Student: A phenylalanine sits on one of the target's strands, with a methionine beside it and an aspartate close by. The protein is a catechol 2,3-dioxygenase-like lactoylglutathione lyase family enzyme from Actinomycetes, and a 92-residue helical minibinder is modeled against that site.

The target sequence is: MDSWPKGVGAITLFVEDLGAAKRFYQEVFDLPVMFEDEHSAVFHFGNTLINLLDVAEAPGLIGPATVAGPEAGSRVQFTIEVEDVDKTCAELVGRGVELLNGPMDRPWGVRTASFRDPAGHIWEIAS

The starting binder is: SRGFYNSEEMRRLISLAERFAEKRKERYGDAELAERAASLIRRAAETDDRNQERLFLLMAYVKLEEILEEADDDEREDLEEILSLIREVIQQ

How should I read the comparisons?

Tutor: The structures are computed rather than measured, so every effect on binding is a prediction too. Each design adds mutations to the best binder so far, the baseline, and is compared with it.

Student: What happens with E32Q, L55E and V62I?

Tutor: The design ranks far worse, with no reliable bound arrangement. In the baseline, binder Glu32 on helix 2 forms a salt bridge with target Lys6. On helix 3, Leu55 rests against target Ala10 and Asn51, and Val62 against target His44. Burying a charge at position 55 could be costly, but the three effects cannot be separated.

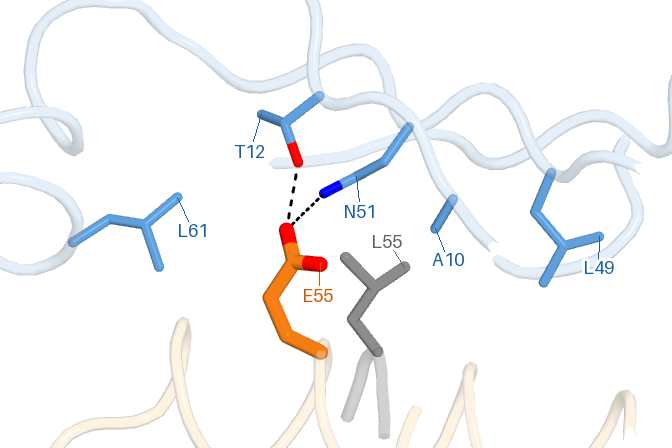
L55E is shown with the old side chain gray, the new one orange, and target residues including Ala10 and Asn51 blue. Each close-up shows one of several predicted models, with close polar atoms joined by dashes; the text goes by what most predictions agree on, which may be fewer bonds.

Student: What about N51H, R54K and I90V?

Tutor: Computed binding is about unchanged, so the baseline stays. On helix 3, binder His51 keeps the asparagine's contact with target Leu53 and hydrogen bond to Glu57, adding packing against Glu57. Lys54, like arginine, lies against target Phe35 and pairs with Asp37. Val90 on helix 4 still reaches that phenylalanine. The chemistry is largely preserved.

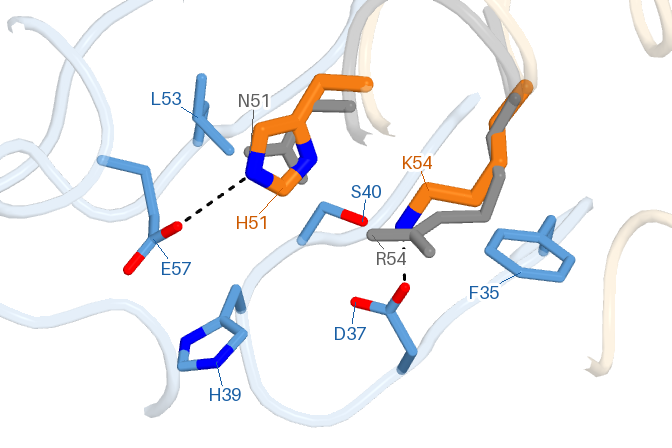
R54K and N51H appear with target Phe35, Asp37, Leu53 and Glu57.

Student: How do R36D, Q52F and R54F fare?

Tutor: They underperform badly in silico, and the binder cannot be placed with confidence. Binder Arg36 originally touches target Lys6, and binder Gln52 touches target Leu61. Phenylalanine at 54 cannot form the salt bridge to target Asp37, though any of the three mutations might contribute.

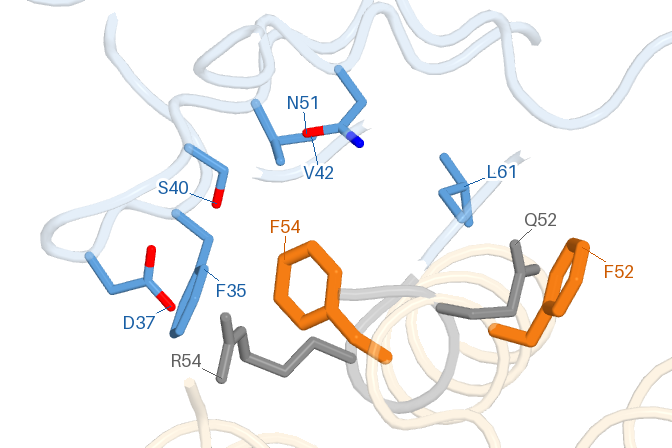
R54F and Q52F are drawn with target Phe35, Asp37 and Leu61.

Student: And L55V, M59F and I90L?

Tutor: Computed binding goes down sharply, leaving no trustworthy complex to inspect. In the baseline, binder Met59 lies over target Gly9 and Ala10, and Leu55 shares that alanine. Such small residues let a helix approach closely, so a rigid ring next to a shortened side chain may fit poorly.

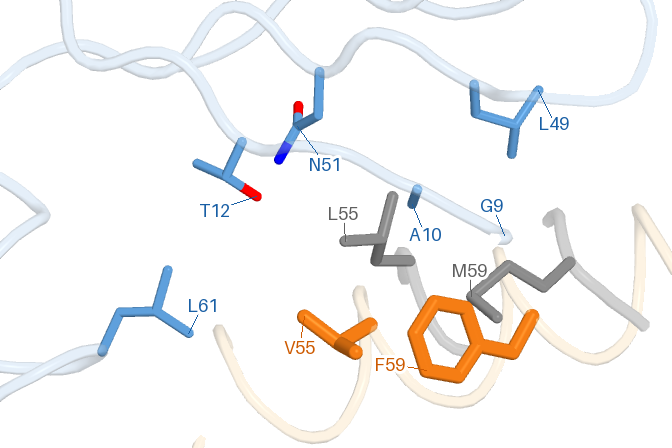
M59F and L55V are shown near target Gly9, Ala10 and Asn51.

Student: What do D48E, D49N and N51H do?

Tutor: This design ranks better and becomes the baseline. In the binder's loop, position 48 has no lasting target contact before or after. Asn49 keeps the aspartate's contact with target Leu61 and adds a hydrogen bond to the Gly60 backbone; an amide can donate one where a carboxylate cannot. Binder His51 again adds packing against target Glu57. Both additions plausibly help, but neither is isolated.

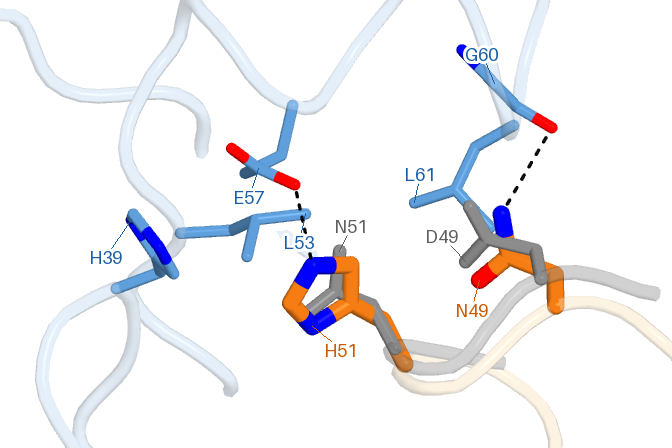
N51H and D49N appear with target Leu53, Glu57, Gly60 and Leu61.

Student: Where do E32D, R50K and L58F land?

Tutor: Far worse in the ranking. Binder Asp32 retains the salt bridge to target Lys6 but sits near the like-charged Asp2, while binder Lys50 only grazes target His39. Phe58 keeps leucine's contacts with target Met34, Phe35 and Val42 and adds Leu49. Meanwhile, binder Arg54 loses a hydrogen bond to target Ser40 that the baseline has. Repulsion, or a ring nudging the helix aside, could be responsible.

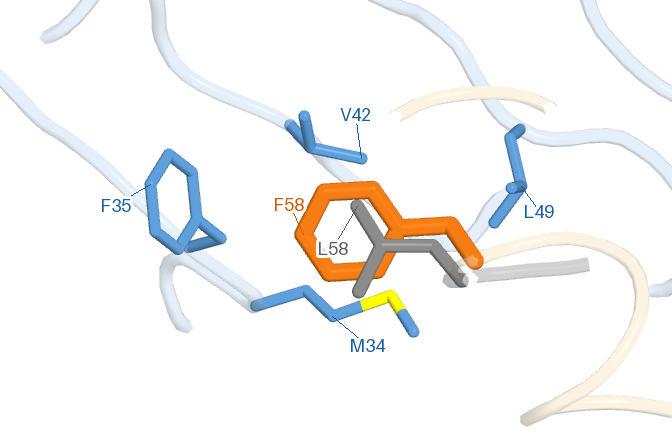
L58F is drawn among target Met34, Phe35, Val42 and Leu49.

Student: What follows from R54E, I90L and Q91F?

Tutor: The ranking holds about level, and nothing carries forward. Binder Glu54 still touches target Phe35, but loses the Ser40 hydrogen bond and faces Asp37 with a like charge. Leu90 maintains contact with target Phe35, and Phe91 packs against it where glutamine only brushes it. Aromatic packing may offset the poorer electrostatics, so the salt bridge does not appear indispensable.

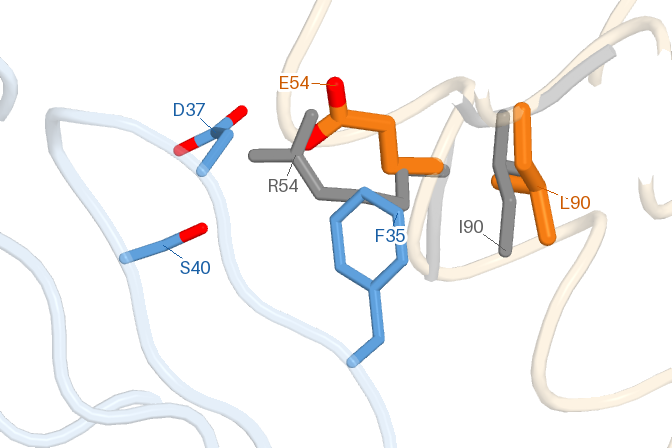
R54E and I90L are shown with target Phe35, Asp37 and Ser40.

Student: How about N49S, H51N and V62I?

Tutor: Computed binding goes down a long way. Binder Ser49 loses the hydrogen bond to target Gly60 and hardly reaches Leu61. The binder's Asn51 gives up target Glu57 and bonds to the target's Asn51 instead. Ile62 adds target Leu49 to valine's contacts with Met34 and His44. A weakened hold on the target's helical residues is a plausible cause.

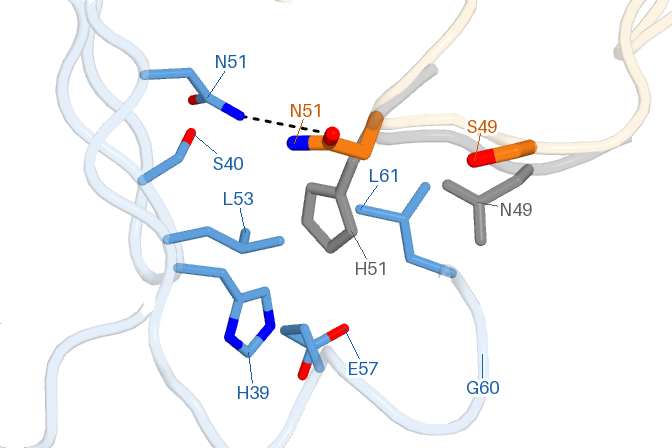
H51N and N49S appear with target Asn51, Glu57, Gly60 and Leu61.

Student: Suppose the mutations are N49T, R54W and V62L?

Tutor: That design ranks far worse, and its placement is uncertain. It replaces the binder amide that bonds to target Gly60, the arginine that engages target Asp37 and Ser40, and the valine against target Met34 and His44. There are no dependable new contacts to show which matters most.

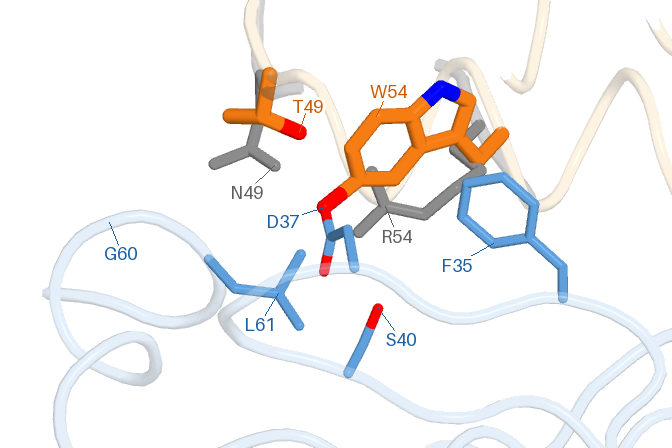
R54W and N49T are drawn with target Phe35, Asp37, Gly60 and Leu61.

Student: What comes of R50A, Q52F and L58I?

Tutor: They underperform in silico by a wide margin. Binder position 50 still makes no steady contact. Phe52 presses on target Leu61, which glutamine only skims, while binder Asn49 loses its contact there. Ile58 meets target Met34, Phe35 and Val42 just as leucine does. Competition for target Leu61 or isoleucine's different branching might matter, but the contacts hardly explain so large a drop.

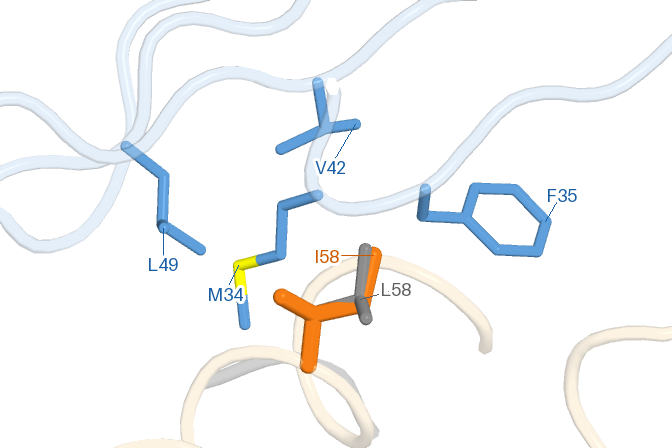
L58I is shown beside target Met34, Phe35 and Val42.

Student: And with L55Y, L58I and Q91L?

Tutor: Computed binding goes down steeply, and no convincing complex emerges. Binder Gln91 has little contact to lose, whereas Leu55 and Leu58 sit directly on the target's strands. Tyrosine may be too large beside target Ala10 and Asn51. L58I again accompanies a large loss, though never alone.

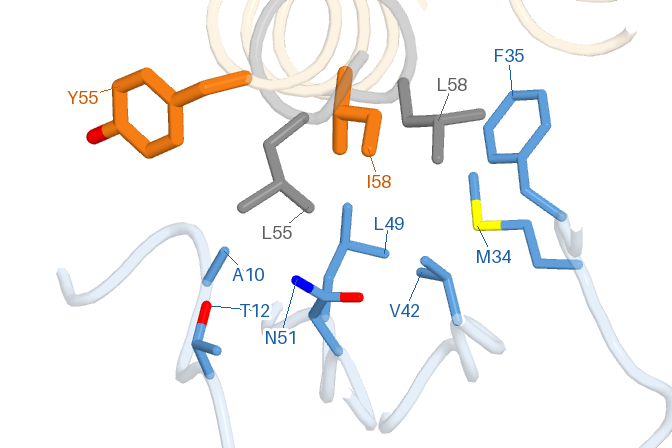
L58I and L55Y appear with target Ala10, Met34, Phe35 and Asn51.

Student: How do H51F, R54I and I90Y compare?

Tutor: They rank worse. Binder Phe51 touches target His39, Leu53 and Glu57 but cannot make histidine's hydrogen bond. Ile54 and Tyr90 both stay against target Phe35, while arginine's links to Asp37 and Ser40 disappear. The nonpolar packing here seemingly fails to repay the lost polar interactions.

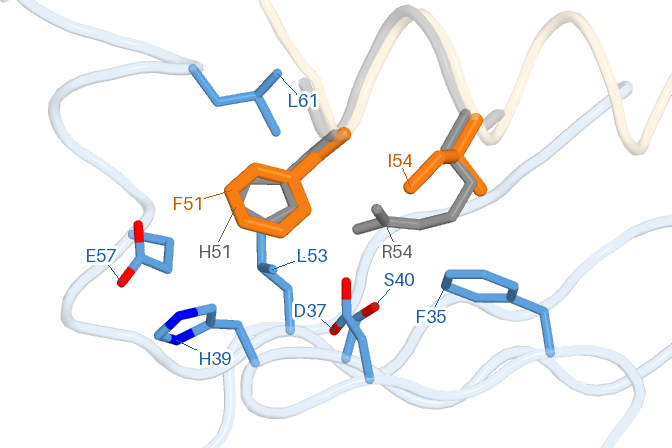
H51F and R54I are drawn with target Phe35, Asp37, His39 and Glu57.

Student: What is predicted for R50L, R54L and V62I?

Tutor: The design underperforms in silico. Binder Leu50, like the arginine it replaces, has no steady partner. Leu54 retains target Phe35 but loses Asp37 and Ser40, and Ile62 again picks up target Leu49. Lost polar bonds or crowding at position 62 could account for the decline.

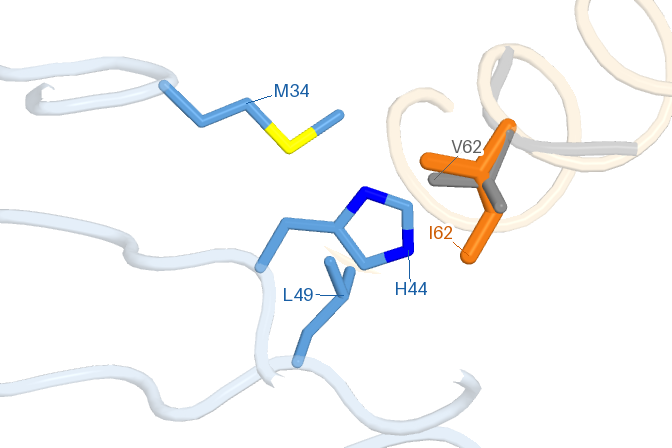
V62I is shown with target Met34, His44 and Leu49.

Student: What about N49H, R54W and L55I?

Tutor: These rank far worse. Binder His49 preserves the backbone hydrogen bond to target Gly60, and Ile55 keeps target Ala10 and Asn51. Trp54 spreads across target Phe35, Glu36, Asp37 and Val42 without arginine's polar bonds, while binder Leu58 loses target Met34. The bulky ring may disturb neighboring packing despite its broad contact.

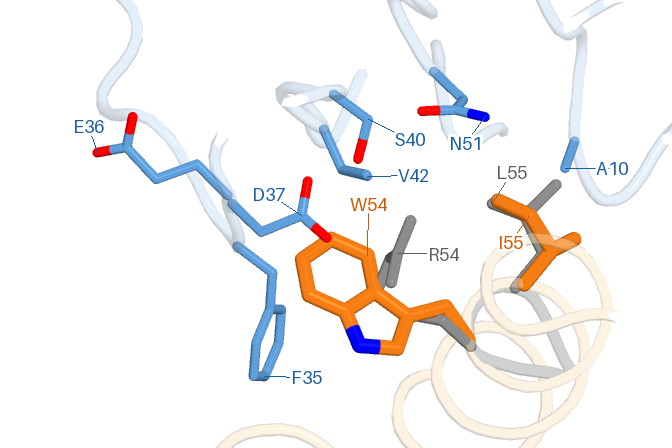
R54W and L55I appear with target Ala10, Phe35, Asp37, Val42 and Asn51.

Student: How does a design with N49I, L55H and Y61M do?

Tutor: It underperforms heavily in silico, without a credible binding geometry. Isoleucine cannot supply binder Asn49's side-chain hydrogen bond, and histidine brings a polar ring to where Leu55 meets target Ala10. Either might hurt. Binder Tyr61 only brushes target Met34 beforehand.

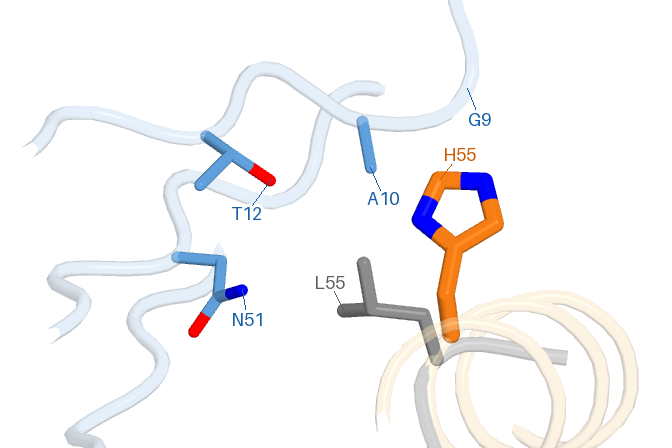
L55H is drawn near target Gly9, Ala10, Thr12 and Asn51.

Student: And D78E, I90V and Q91N?

Tutor: Computed binding stays about the same, and the baseline is kept. All three lie on the binder's helix 4. Position 78 still has no stable target contact, Val90 keeps isoleucine's contact with target Phe35, and Asn91 grazes that ring as glutamine does. Position 90 again seems to tolerate a smaller aliphatic side chain.

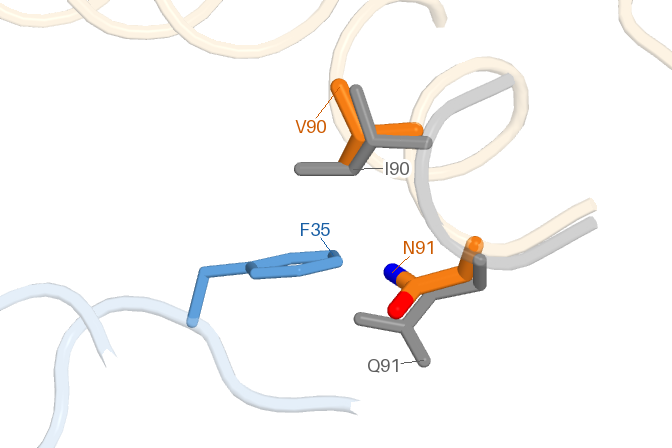
I90V and Q91N are shown beside target Phe35.

Student: What happens with L55I, M59Q and R87W?

Tutor: Computed binding goes up, making this the new baseline. Binder Ile55 trades target Ala10 for Val42 while keeping Asn51. Gln59 retains methionine's contact with target Gly9 and adds Leu49. On helix 4, Trp87 settles against target Phe35, where arginine has no steady contact. Enclosing that ring with another aromatic is an attractive explanation, but the gain belongs to the three mutations together.

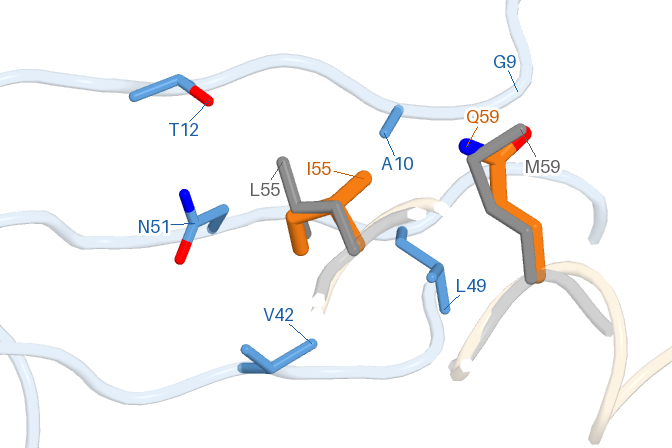
L55I and M59Q appear with target Gly9, Ala10, Val42, Leu49 and Asn51.

Student: How do R36L, R54Q and W87F fare?

Tutor: They rank worse. Binder Leu36 loses a faint contact with target Asp2. Gln54 keeps target Phe35 but not Asp37 or Ser40, and the smaller Phe87 only skims target Met34 and Phe35. Although binder His51 gains target His39, losing polar bonds and aromatic packing together probably outweighs that.

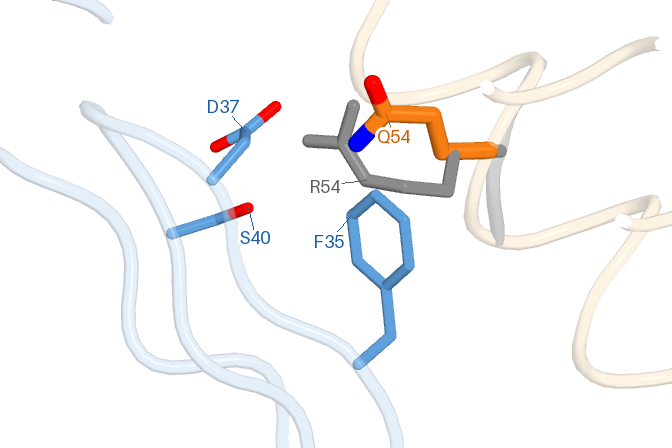
R54Q is drawn with target Phe35, Asp37 and Ser40.

Student: What do I55L, Y61V and E66Q do?

Tutor: The design ranks about even and is not adopted. Binder Leu55 returns from target Val42 to Ala10, still touching Asn51. Val61 sits more firmly against target Met34 than tyrosine does, and Gln66 gains a hydrogen bond to target Asn47. These added contacts bring no clear benefit, and both leucine and isoleucine appear workable at 55.

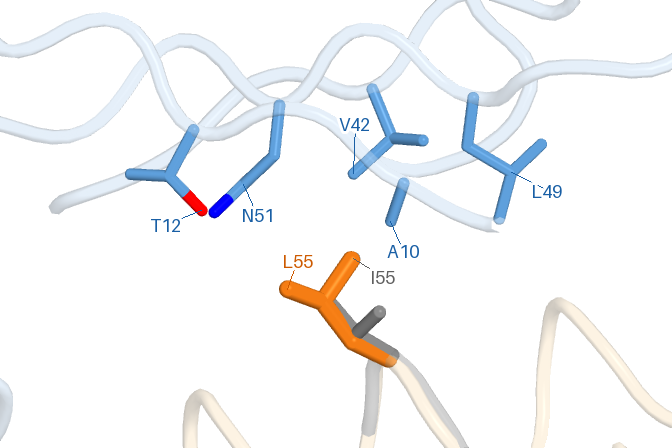
I55L is shown with target Ala10, Val42 and Asn51.

Student: Which design is best overall?

Tutor: The one carrying D48E, D49N, N51H, L55I, M59Q and R87W. It ranks far better than the start, and its interface is predicted with confidence.

Its sequence is: SRGFYNSEEMRRLISLAERFAEKRKERYGDAELAERAASLIRRAAETENRHQERIFLLQAYVKLEEILEEADDDEREDLEEILSLIWEVIQQ

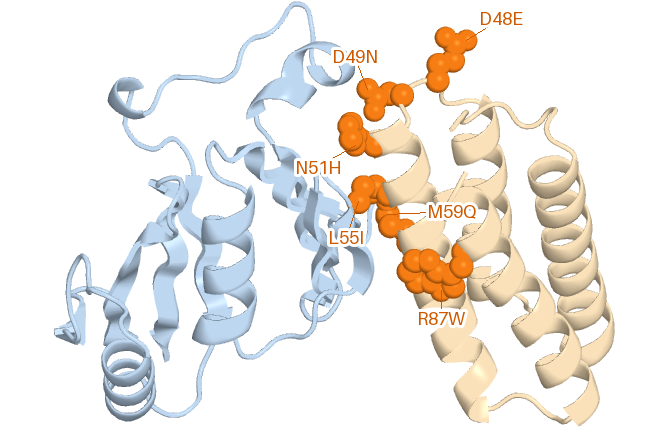
The whole final complex shows the target in pale blue, the binder in pale orange, and side chains that differ from the start as orange spheres.

Student: So what does this target want from a binder?

Tutor: The predictions favor a closely fitted helix 3 across the target's strands: isoleucine or leucine at 55 against target Asn51, leucine at 58 against target Met34, Phe35 and Val42, and valine at 62 against target Met34 and His44. A flexible side chain such as glutamine suits 59, over target Gly9. They also favor surrounding target Phe35 from helix 4, with tryptophan at 87 and an aliphatic residue at 90.

Around that core, the favored contacts are polar: binder Asn49 to the target Gly60 backbone, His51 to target Glu57, and Arg54 to target Asp37 and Ser40. Lysine also seems acceptable at 54, while the only design to hold level without a positive charge there adds packing on target Phe35.

The predictions disfavor charges or rings at 55, reshaping Leu58, enlarging Val62, phenylalanine at 52 or 59, tryptophan at 54, and giving up the hydrogen bonds at 49 and 51. Because the mutations come in groups, each of these preferences remains an inference.